# Substitutions in a nanobody designed against a DNA polymerase beta domain protein

The target is the DNA polymerase beta domain protein region from Geminocystaceae.

Target sequence: MSLINIDKIPQDKLEKICQKWLVKELALFGSILTNKFNENSDIDVLVTFDDSAMWSLFDIVRLKNELKNLFKQEVDLVEKSALSNPFIRYEIINNPQIIYESN

Starting nanobody (VHH), numbered sequentially along the chain: EVQVVESGGGLVQPGGSLRLSCAASGFTLSFSYVDVGWYRQAPGNQHERVAIIFSSGATPYPDSVKGRFTISRDNAKNTGYLQMNSLKSEDTAVYYCATAFFDSYGKLEYYWGQGTQVTVSS

Backbone model:
Amino acid sequence: MSLINIDKIPQDKLEKICQKWLVKELALFGSILTNKFNENSDIDVLVTFDDSAMWSLFDIVRLKNELKNLFKQEVDLVEKSALSNPFIRYEIINNPQIIYESN
Amino acid sequence: EVQVVESGGGLVQPGGSLRLSCAASGFTLSFSYVDVGWYRQAPGNQHERVAIIFSSGATPYPDSVKGRFTISRDNAKNTGYLQMNSLKSEDTAVYYCATAFFDSYGKLEYYWGQGTQVTVSS
């Protein structure tokens, strides 16, 4: 299995990015949690923002690009509040691996 | 496939006006859920956002264009517009339309057009 090594994510850089963007919780889901993940896979990232965040979707594109630079791999960013299909929402929410939480 | 095409650029004298159009197509959701932005880039500079219209209808502007530029949209035609008045030489740039939305899976998507040249010169 060729997983991105979650323990090798530069935690100090991840925290700075999440604090800058008012991220409440950041989690990984999808193929990165399976043996099908490889260096050509997109990293599926679930984001929840602090209630005070007033980001445009274009601001969220900047966050996505900062995460791409940190992970060195393409990122598909999903915002938890934008999940409208209850079956897709259930699958994503039940199986994520949290990599950042604000306190 | 989503496509974004700008038009309406050209050569104009200082103090003049131009109206840019942003024709978008290929969305699987209503255009009313799409944020539309106008960006510009002059040679040697980074992209600068000059207008955004949120799907909610809010339209913030940076100080450099506030009062001179107006963004609007026609959701029935999948089209965004940028009205540029009182043009200055420093407004000379390639202008890009960008669209952003969350798809039905909650995934962030965005698309840029090819750009349209605006030149303000006597």
């Amino acid at each position: 299995m060729s997983l991105i090594n979650i323990d090798k994510i530069p935690q100090d850089k991840l925290e700075k990015i999440c604090q800058k963007w008012l991220v409440k919780e950041l989690a990984l889901f999808g193929s990165i949690l399976t043996n099908k993940f490889n260096e050509n896979s997109d990293i599926d990232v679930l984001v929840t923002f602090d209630d005070s965040a007033m980001w445009s979707l274009f601001d969220i594109v900047r966050l996505k690009n900062e995460l791409k630079n940190l992970f060195k791999q393409e990122v598909d960013l999903v915002e938890k509040s934008a999940l409208s299909n209850p079956f897709i929402r259930y699958e994503i929410i039940n199986n994520p691996q949290i990599i950042y939480e604000s306190n | 496939e989503v496509q974004v095409v700008e038009s309406g650029g050209g050569l104009v004298q200082p103090g003049g006006s131009l109206r840019l159009s942003c024709a978008a197509s290929g969305f699987t959701l209503s255009f009313s859920y799409v944020d539309v932005g106008w960006y510009r880039q002059a040679p040697g500079n980074q992209h600068e956002r000059v207008a955004i219209i949120f799907s909610s209808g809010a339209t913030p502007y940076p100080d450099s264009v506030k009062g001179r530029f107006t963004i609007s949209r026609d959701n029935a035609k999948n089209t965004g517009y940028l009205q540029m008045n009182s043009l200055k030489s420093e407004d000379t740039a390639v202008y890009y339309c960008a669209t952003a939305f969350f798809d039905s899976y909650g995934k962030l998507e965005y698309y840029w057009g090819q750009g349209t040249q605006v030149t303000v010169s006597s």

All structures and outcomes described here are computed predictions, and none comes from an experiment.

1. The substitution F102N, in the binder's CDR3 loop, is predicted to be harmless but brings no gain. It exchanges an aromatic ring for a small polar amide. Neither version can be placed reliably on the target, so there are no contacts to compare, and the starting sequence remains the best design so far.

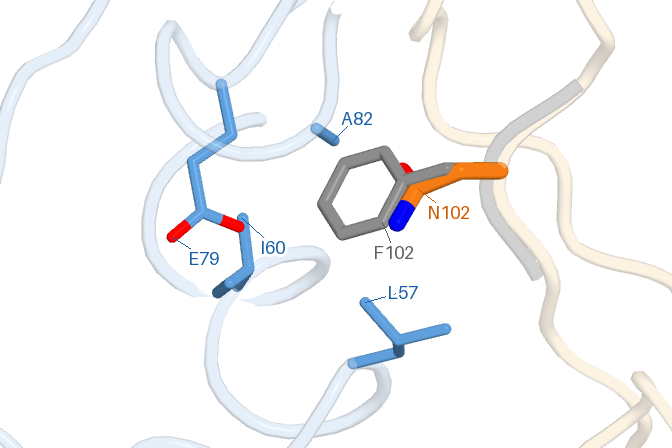
Close-up of F102N, with the old side chain in gray, the new one in orange, and target residues Leu57, Ile60, Glu79 and Ala82 in blue. Only one of the repeated predictions is pictured each time, with dashes for its possible hydrogen bonds; the text follows the consensus of the predictions, so the two can differ.

2. With A98L, at the base of CDR3, predicted affinity decreases. Leucine needs more room than alanine, which may be the difficulty, but the binding arrangement is uncertain both before and after the change. The binder keeps Ala98.

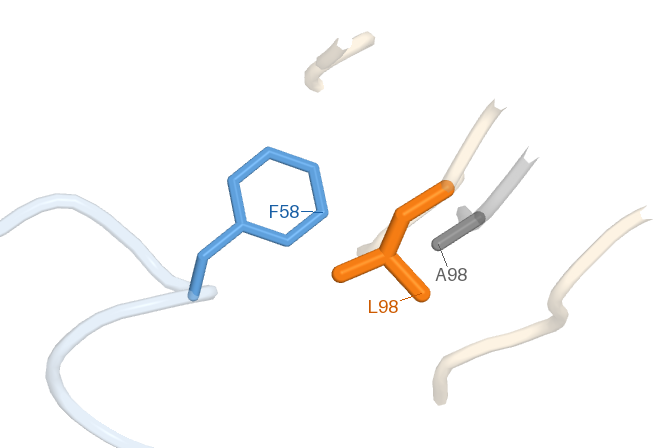
Close-up of A98L with the target's Phe58.

3. G37F, in CDR1, is predicted to be harmful. A large ring now occupies a position that had no side chain. Crowding is a plausible cause, although neither design has a dependable pose in which to check it, and Gly37 stays.

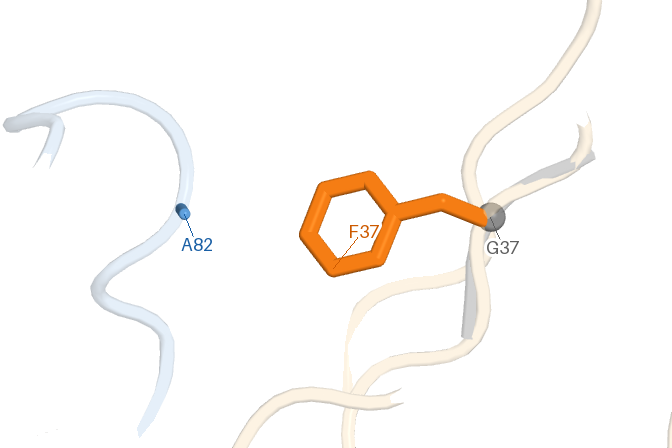
G37F and the target's Ala82, with the old binder superimposed on the new pose.

4. Predicted affinity is about the same after E109L, in CDR3. Trading a negative charge for a hydrophobic side chain leaves the binder's position on the target unresolved, and the substitution is not adopted.

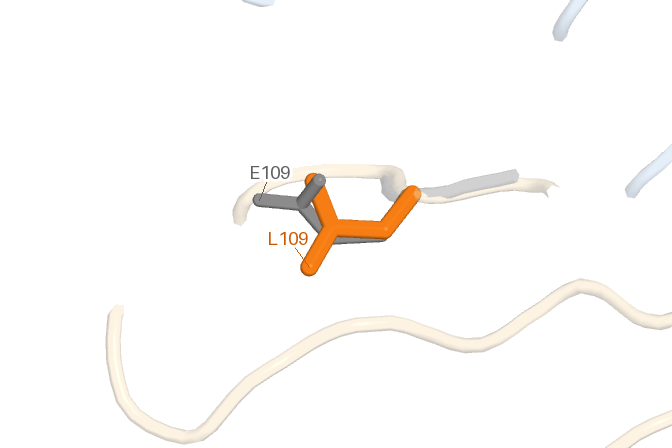
Close-up of E109L, with no target residue near enough to be drawn.

5. F54Q changes CDR2, and the modelled interface improves greatly. The binder, previously without a well-defined placement, now has one, with its Gln54 resting against Ser56 in a target loop. A flexible polar amide may suit this small polar neighbor better than a phenyl ring does, though that contact alone hardly explains so large a gain. The F54Q variant becomes the best design so far.

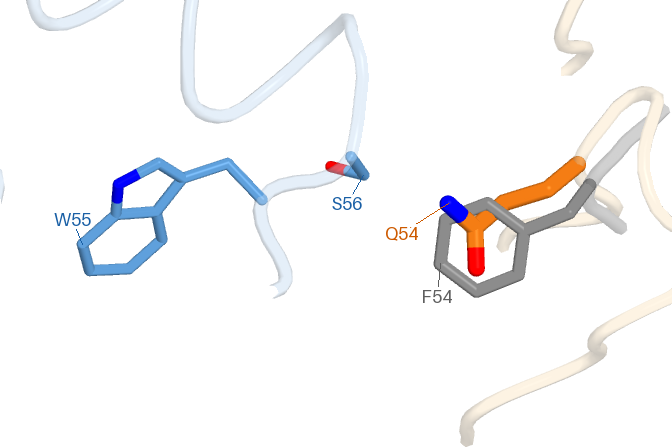
F54Q shown with target residues Trp55 and Ser56.

6. F102N is tried again, now alongside Gln54, and predicted affinity increases. The binder's Phe102 lies against the target's Leu57, Glu79 and Ala82, whereas Asn102 keeps only Ala82. Also lost are a backbone hydrogen bond from binder Gly106 to target Glu79 and a salt bridge from binder Lys107 to target Asp76. These losses do not explain the gain, but comparison with round 1 shows that a substitution's effect can depend on the rest of the binder. F102N is carried forward with F54Q.

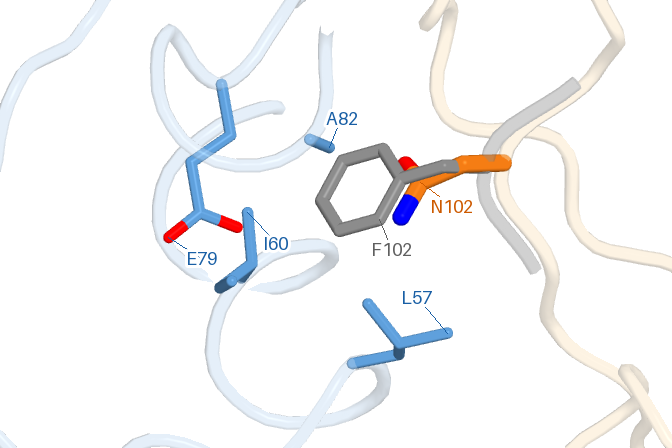
F102N shown with target residues Leu57, Ile60, Glu79 and Ala82.

7. K107E reverses a charge in CDR3 and is predicted to be very harmful. In the best design so far, Lys107 still touches the target's Asp76. Glu107 touches Asp76 and Val78, but brings its carboxylate close to those of the target's Asp44 and Asp76. Repulsion from this acidic patch is the likely cost, and the lysine is retained.

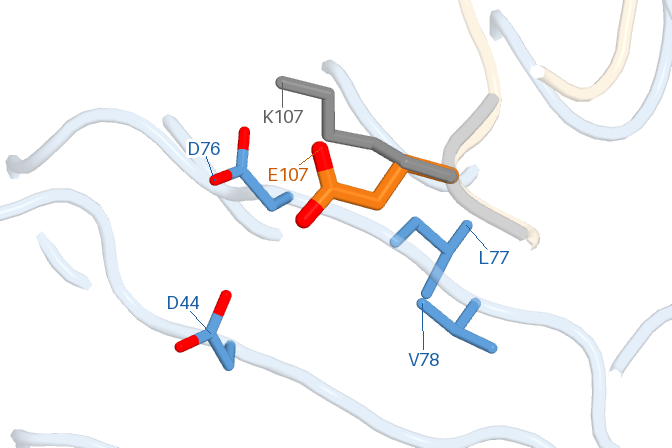
Close-up of K107E with the target's Asp44, Asp76, Leu77 and Val78.

8. N102Y returns an aromatic ring to this CDR3 position, and predicted affinity hardly moves. Where Asn102 meets only the target's Ala82, Tyr102 also reaches Leu57 and Glu79 and forms a hydrogen bond with the latter. The backbone bond between binder Gly106 and target Glu79 reappears as well. A richer set of contacts evidently need not make a better design, and Asn102 stays.

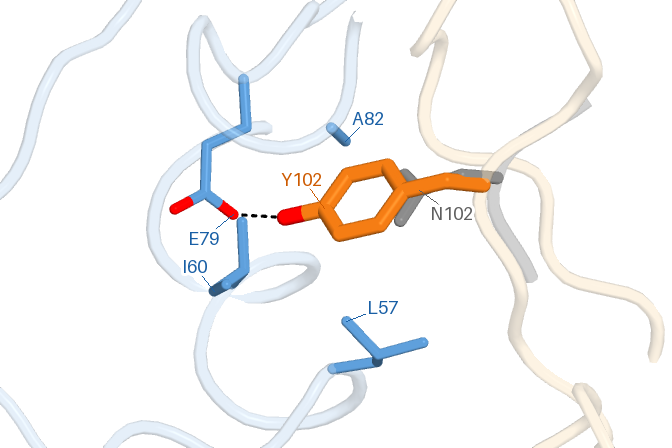
N102Y beside target residues Leu57, Ile60, Glu79 and Ala82.

9. With G106I, in CDR3, the modelled interface deteriorates sharply. Gly106 only grazes the target's Leu77, Val78, Glu79 and Leu83, and the isoleucine variant has no reliable placement. Glycine may let the loop approach closely, or adopt a backbone shape that a branched residue resists. The substitution is dropped.

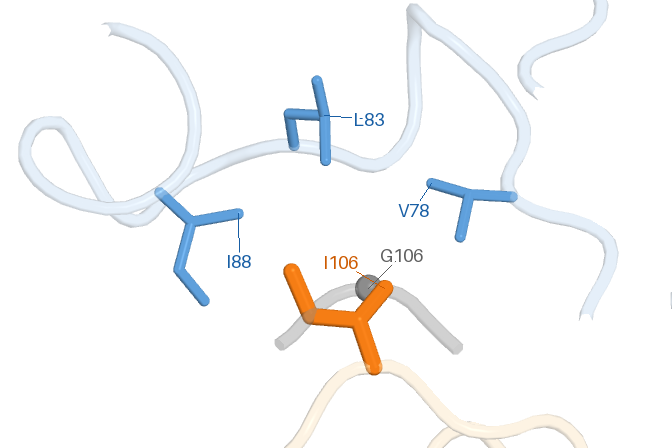
Close-up of G106I with the target's Val78, Leu83 and Ile88.

10. D35F, in CDR1, is predicted to be strongly harmful. Asp35 sits against Leu57 and Phe58 on a target helix, and with phenylalanine the binding arrangement becomes uncertain. Although those neighbors are hydrophobic, the ring may be too large for the space, or the aspartate may help shape the binder's own loops. Asp35 is kept.

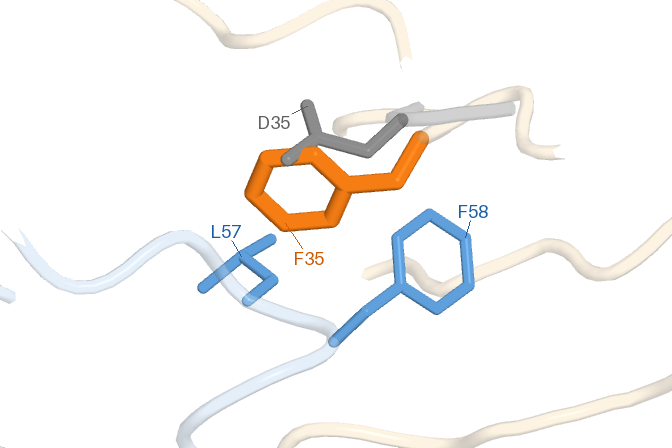
D35F with target residues Leu57 and Phe58, the variant superimposed on the earlier design's pose.

11. After A98W, at the base of CDR3, predicted affinity decreases steeply. Both alanine and tryptophan contact the target's Phe58, so the added bulk finds no new partner. Together with the leucine of round 2, this suggests that position 98 needs to be small, perhaps to leave room for the target's ring. Alanine remains.

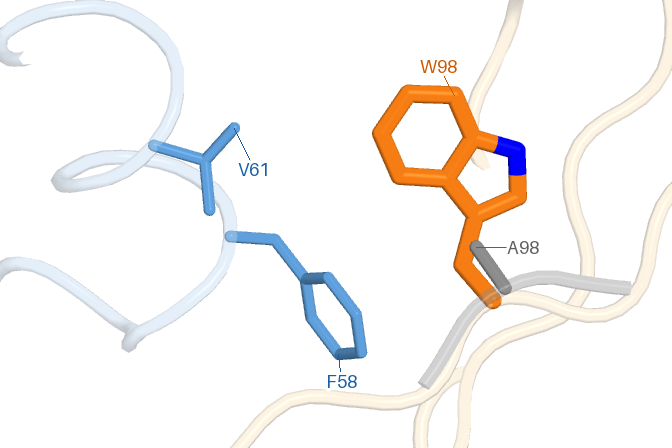
A98W shown with the target's Phe58 and Val61.

12. S104N, in CDR3, is predicted to be harmless, without being helpful. Serine and asparagine alike make only glancing contact with the target's Ile88, as expected of a position at the rim of the interface. The contact between binder Gln54 and target Ser56 disappears at no evident cost. The best design so far keeps Ser104.

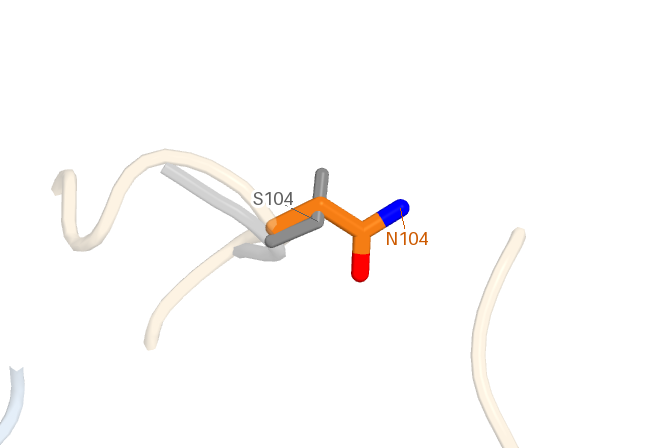
Close-up of S104N, with no target residue within drawing distance.

13. G37K puts a long, charged side chain into CDR1, and the modelled interface deteriorates severely. Gly37 lightly brushes the target's Phe58, while the lysine variant cannot be positioned with confidence. Since phenylalanine is also unfavorable here in round 3, size is a likelier common cause than charge. The glycine, which is retained, probably leaves space for Phe58.

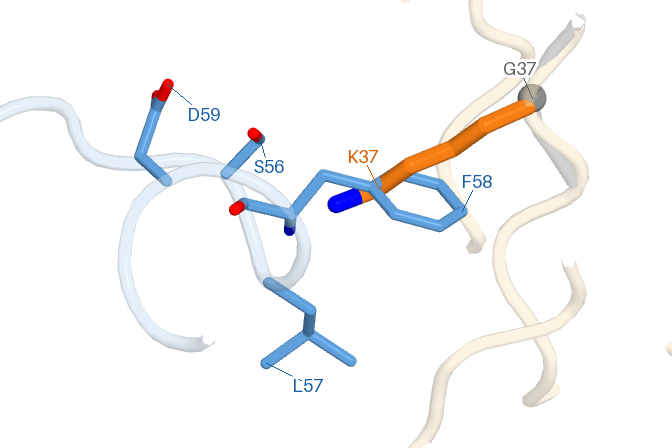
G37K with target residues Ser56, Leu57, Phe58 and Asp59, the variant overlaid on the earlier design's pose.

14. L108E, in CDR3, brings a large decrease in predicted affinity. Leu108 nestles against Leu57, Ile60 and Val61 on the target helix, and its backbone forms a hydrogen bond with that of the target's Leu77. With glutamate, no dependable binding arrangement emerges. Burying a carboxylate among these hydrophobic side chains is probably too costly, and Leu108 stays.

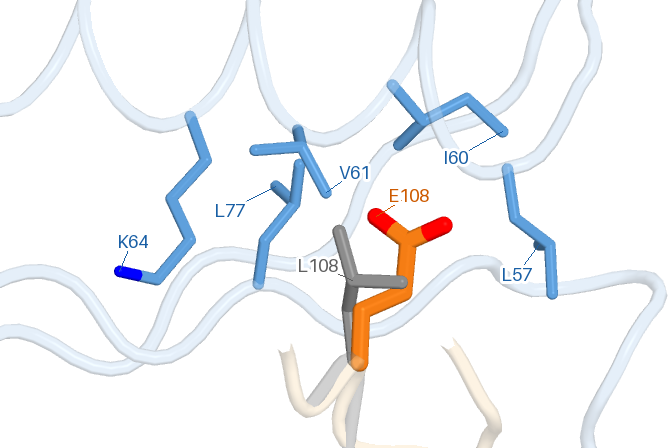
L108E with the target's Leu57, Ile60, Val61, Lys64 and Leu77, the variant superimposed on the earlier design's pose.

15. The CDR3 substitution K107W is predicted to be harmful. Lysine contacts only the target's Asp76, whereas tryptophan spreads across Phe29, Asp44, Asp76, Leu77 and Val78. The wider coverage apparently fails to repay the loss of a positive charge beside the aspartates. This reading fits round 7, since the predictions put positive lysine ahead of neutral tryptophan and penalize negative glutamate most. Lys107 is kept.

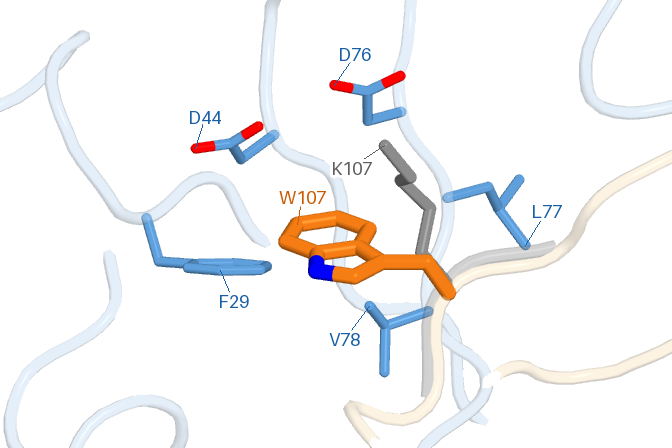
K107W among target residues Phe29, Asp44, Asp76, Leu77 and Val78.

16. With L108Q, in CDR3, the modelled interface deteriorates greatly. Leucine's fit against the target's Leu57, Ile60 and Val61, with its backbone bond to Leu77, gives way to an uncertain pose. Glutamine is uncharged, so charge alone is unlikely to account for round 14. Both results point to a need for a hydrophobic side chain, and leucine remains.

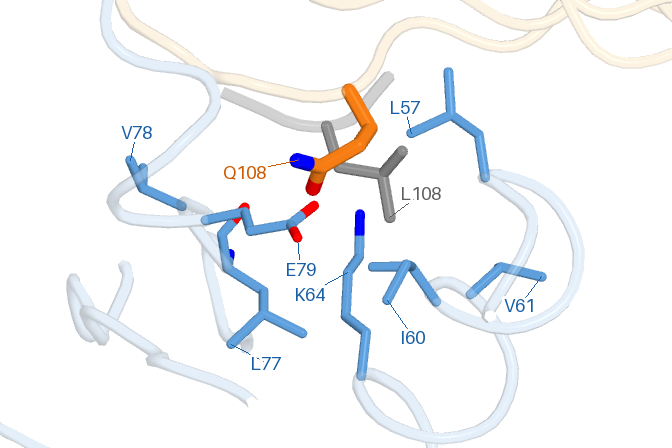
Close-up of L108Q with the target's Leu57, Ile60, Val61, Lys64, Leu77, Val78 and Glu79.

17. Y110D, toward the end of CDR3, is predicted to be helpful. Tyr110 leans on the target's Val61 and Lys64 and forms a hydrogen bond with Asn65. Asp110 keeps the Val61 contact, gives up that hydrogen bond and makes a salt bridge with Lys64. The charge pairing probably outweighs what is lost, which includes the contact of binder Gln54 with target Ser56. Y110D joins F54Q and F102N in the best design so far.

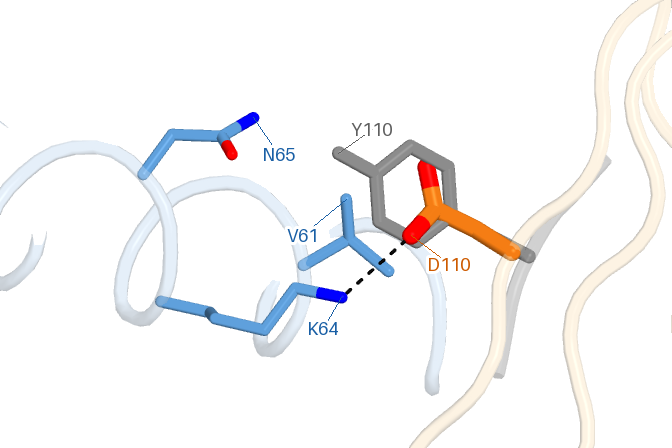
Y110D shown with target residues Val61, Lys64 and Asn65.

18. D35F is repeated in CDR1, now with Asp110 present, and predicted affinity decreases sharply. As in round 10, Asp35 rests against the target's Leu57 and Phe58, and the phenylalanine variant lacks a trustworthy placement. The new salt bridge elsewhere does not make the ring tolerable, so the substitution is discarded.

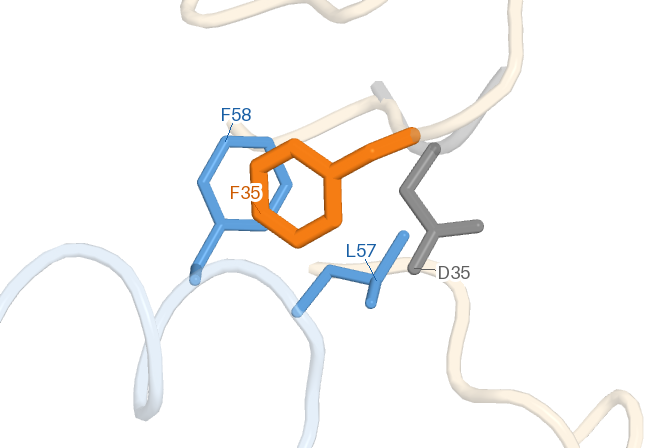
D35F and the target's Leu57 and Phe58, with the variant overlaid on the earlier design's pose.

The best design overall is that of round 17, carrying F54Q, F102N and Y110D. Its predicted affinity is far higher than that of the starting design, and its interface is modelled with confidence.

Final sequence: EVQVVESGGGLVQPGGSLRLSCAASGFTLSFSYVDVGWYRQAPGNQHERVAIIQSSGATPYPDSVKGRFTISRDNAKNTGYLQMNSLKSEDTAVYYCATAFNDSYGKLEDYWGQGTQVTVSS

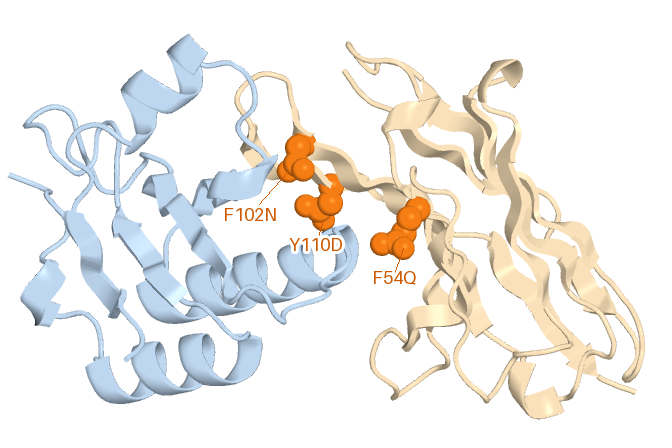
The whole final complex, with the target in pale blue, the binder in pale orange, and the side chains changed by F54Q, F102N and Y110D as orange spheres.

Against this target, the predictions favor a binder that fits closely around the helix bearing Leu57, Phe58, Ile60 and Val61. The target's Phe58 is surrounded by the binder's Asp35, Tyr39, Ile52, Ala98 and Ala100, and small residues at binder positions 37 and 98 appear to give it room. Binder position 108 calls for a hydrophobic side chain such as leucine, which meets the helix while its backbone pairs with the target's Leu77. Nearby, glycine is preferred to isoleucine at binder position 106, and the binder's Tyr105 contacts the target's Ile88.

Around this core, the predictions favor complementary charges: lysine at binder position 107 near the target's Asp76, and aspartate at 110 opposite the target's Lys64. The binder's framework Arg49 adds a salbridge to the target's Asp59, although it also lies near the like charge of the target's Arg62. Glutamine is strongly preferred to phenylalanine at binder position 54, even though its contact with the target's Ser56 does not persist. With Gln54 in place, asparagine and tyrosine serve about equally at 102, as do serine and asparagine at 104. The changes to avoid, as modelled, are added bulk at binder positions 35, 37, 98 and 106, a polar side chain at 108, and removal or reversal of the positive charge at 107.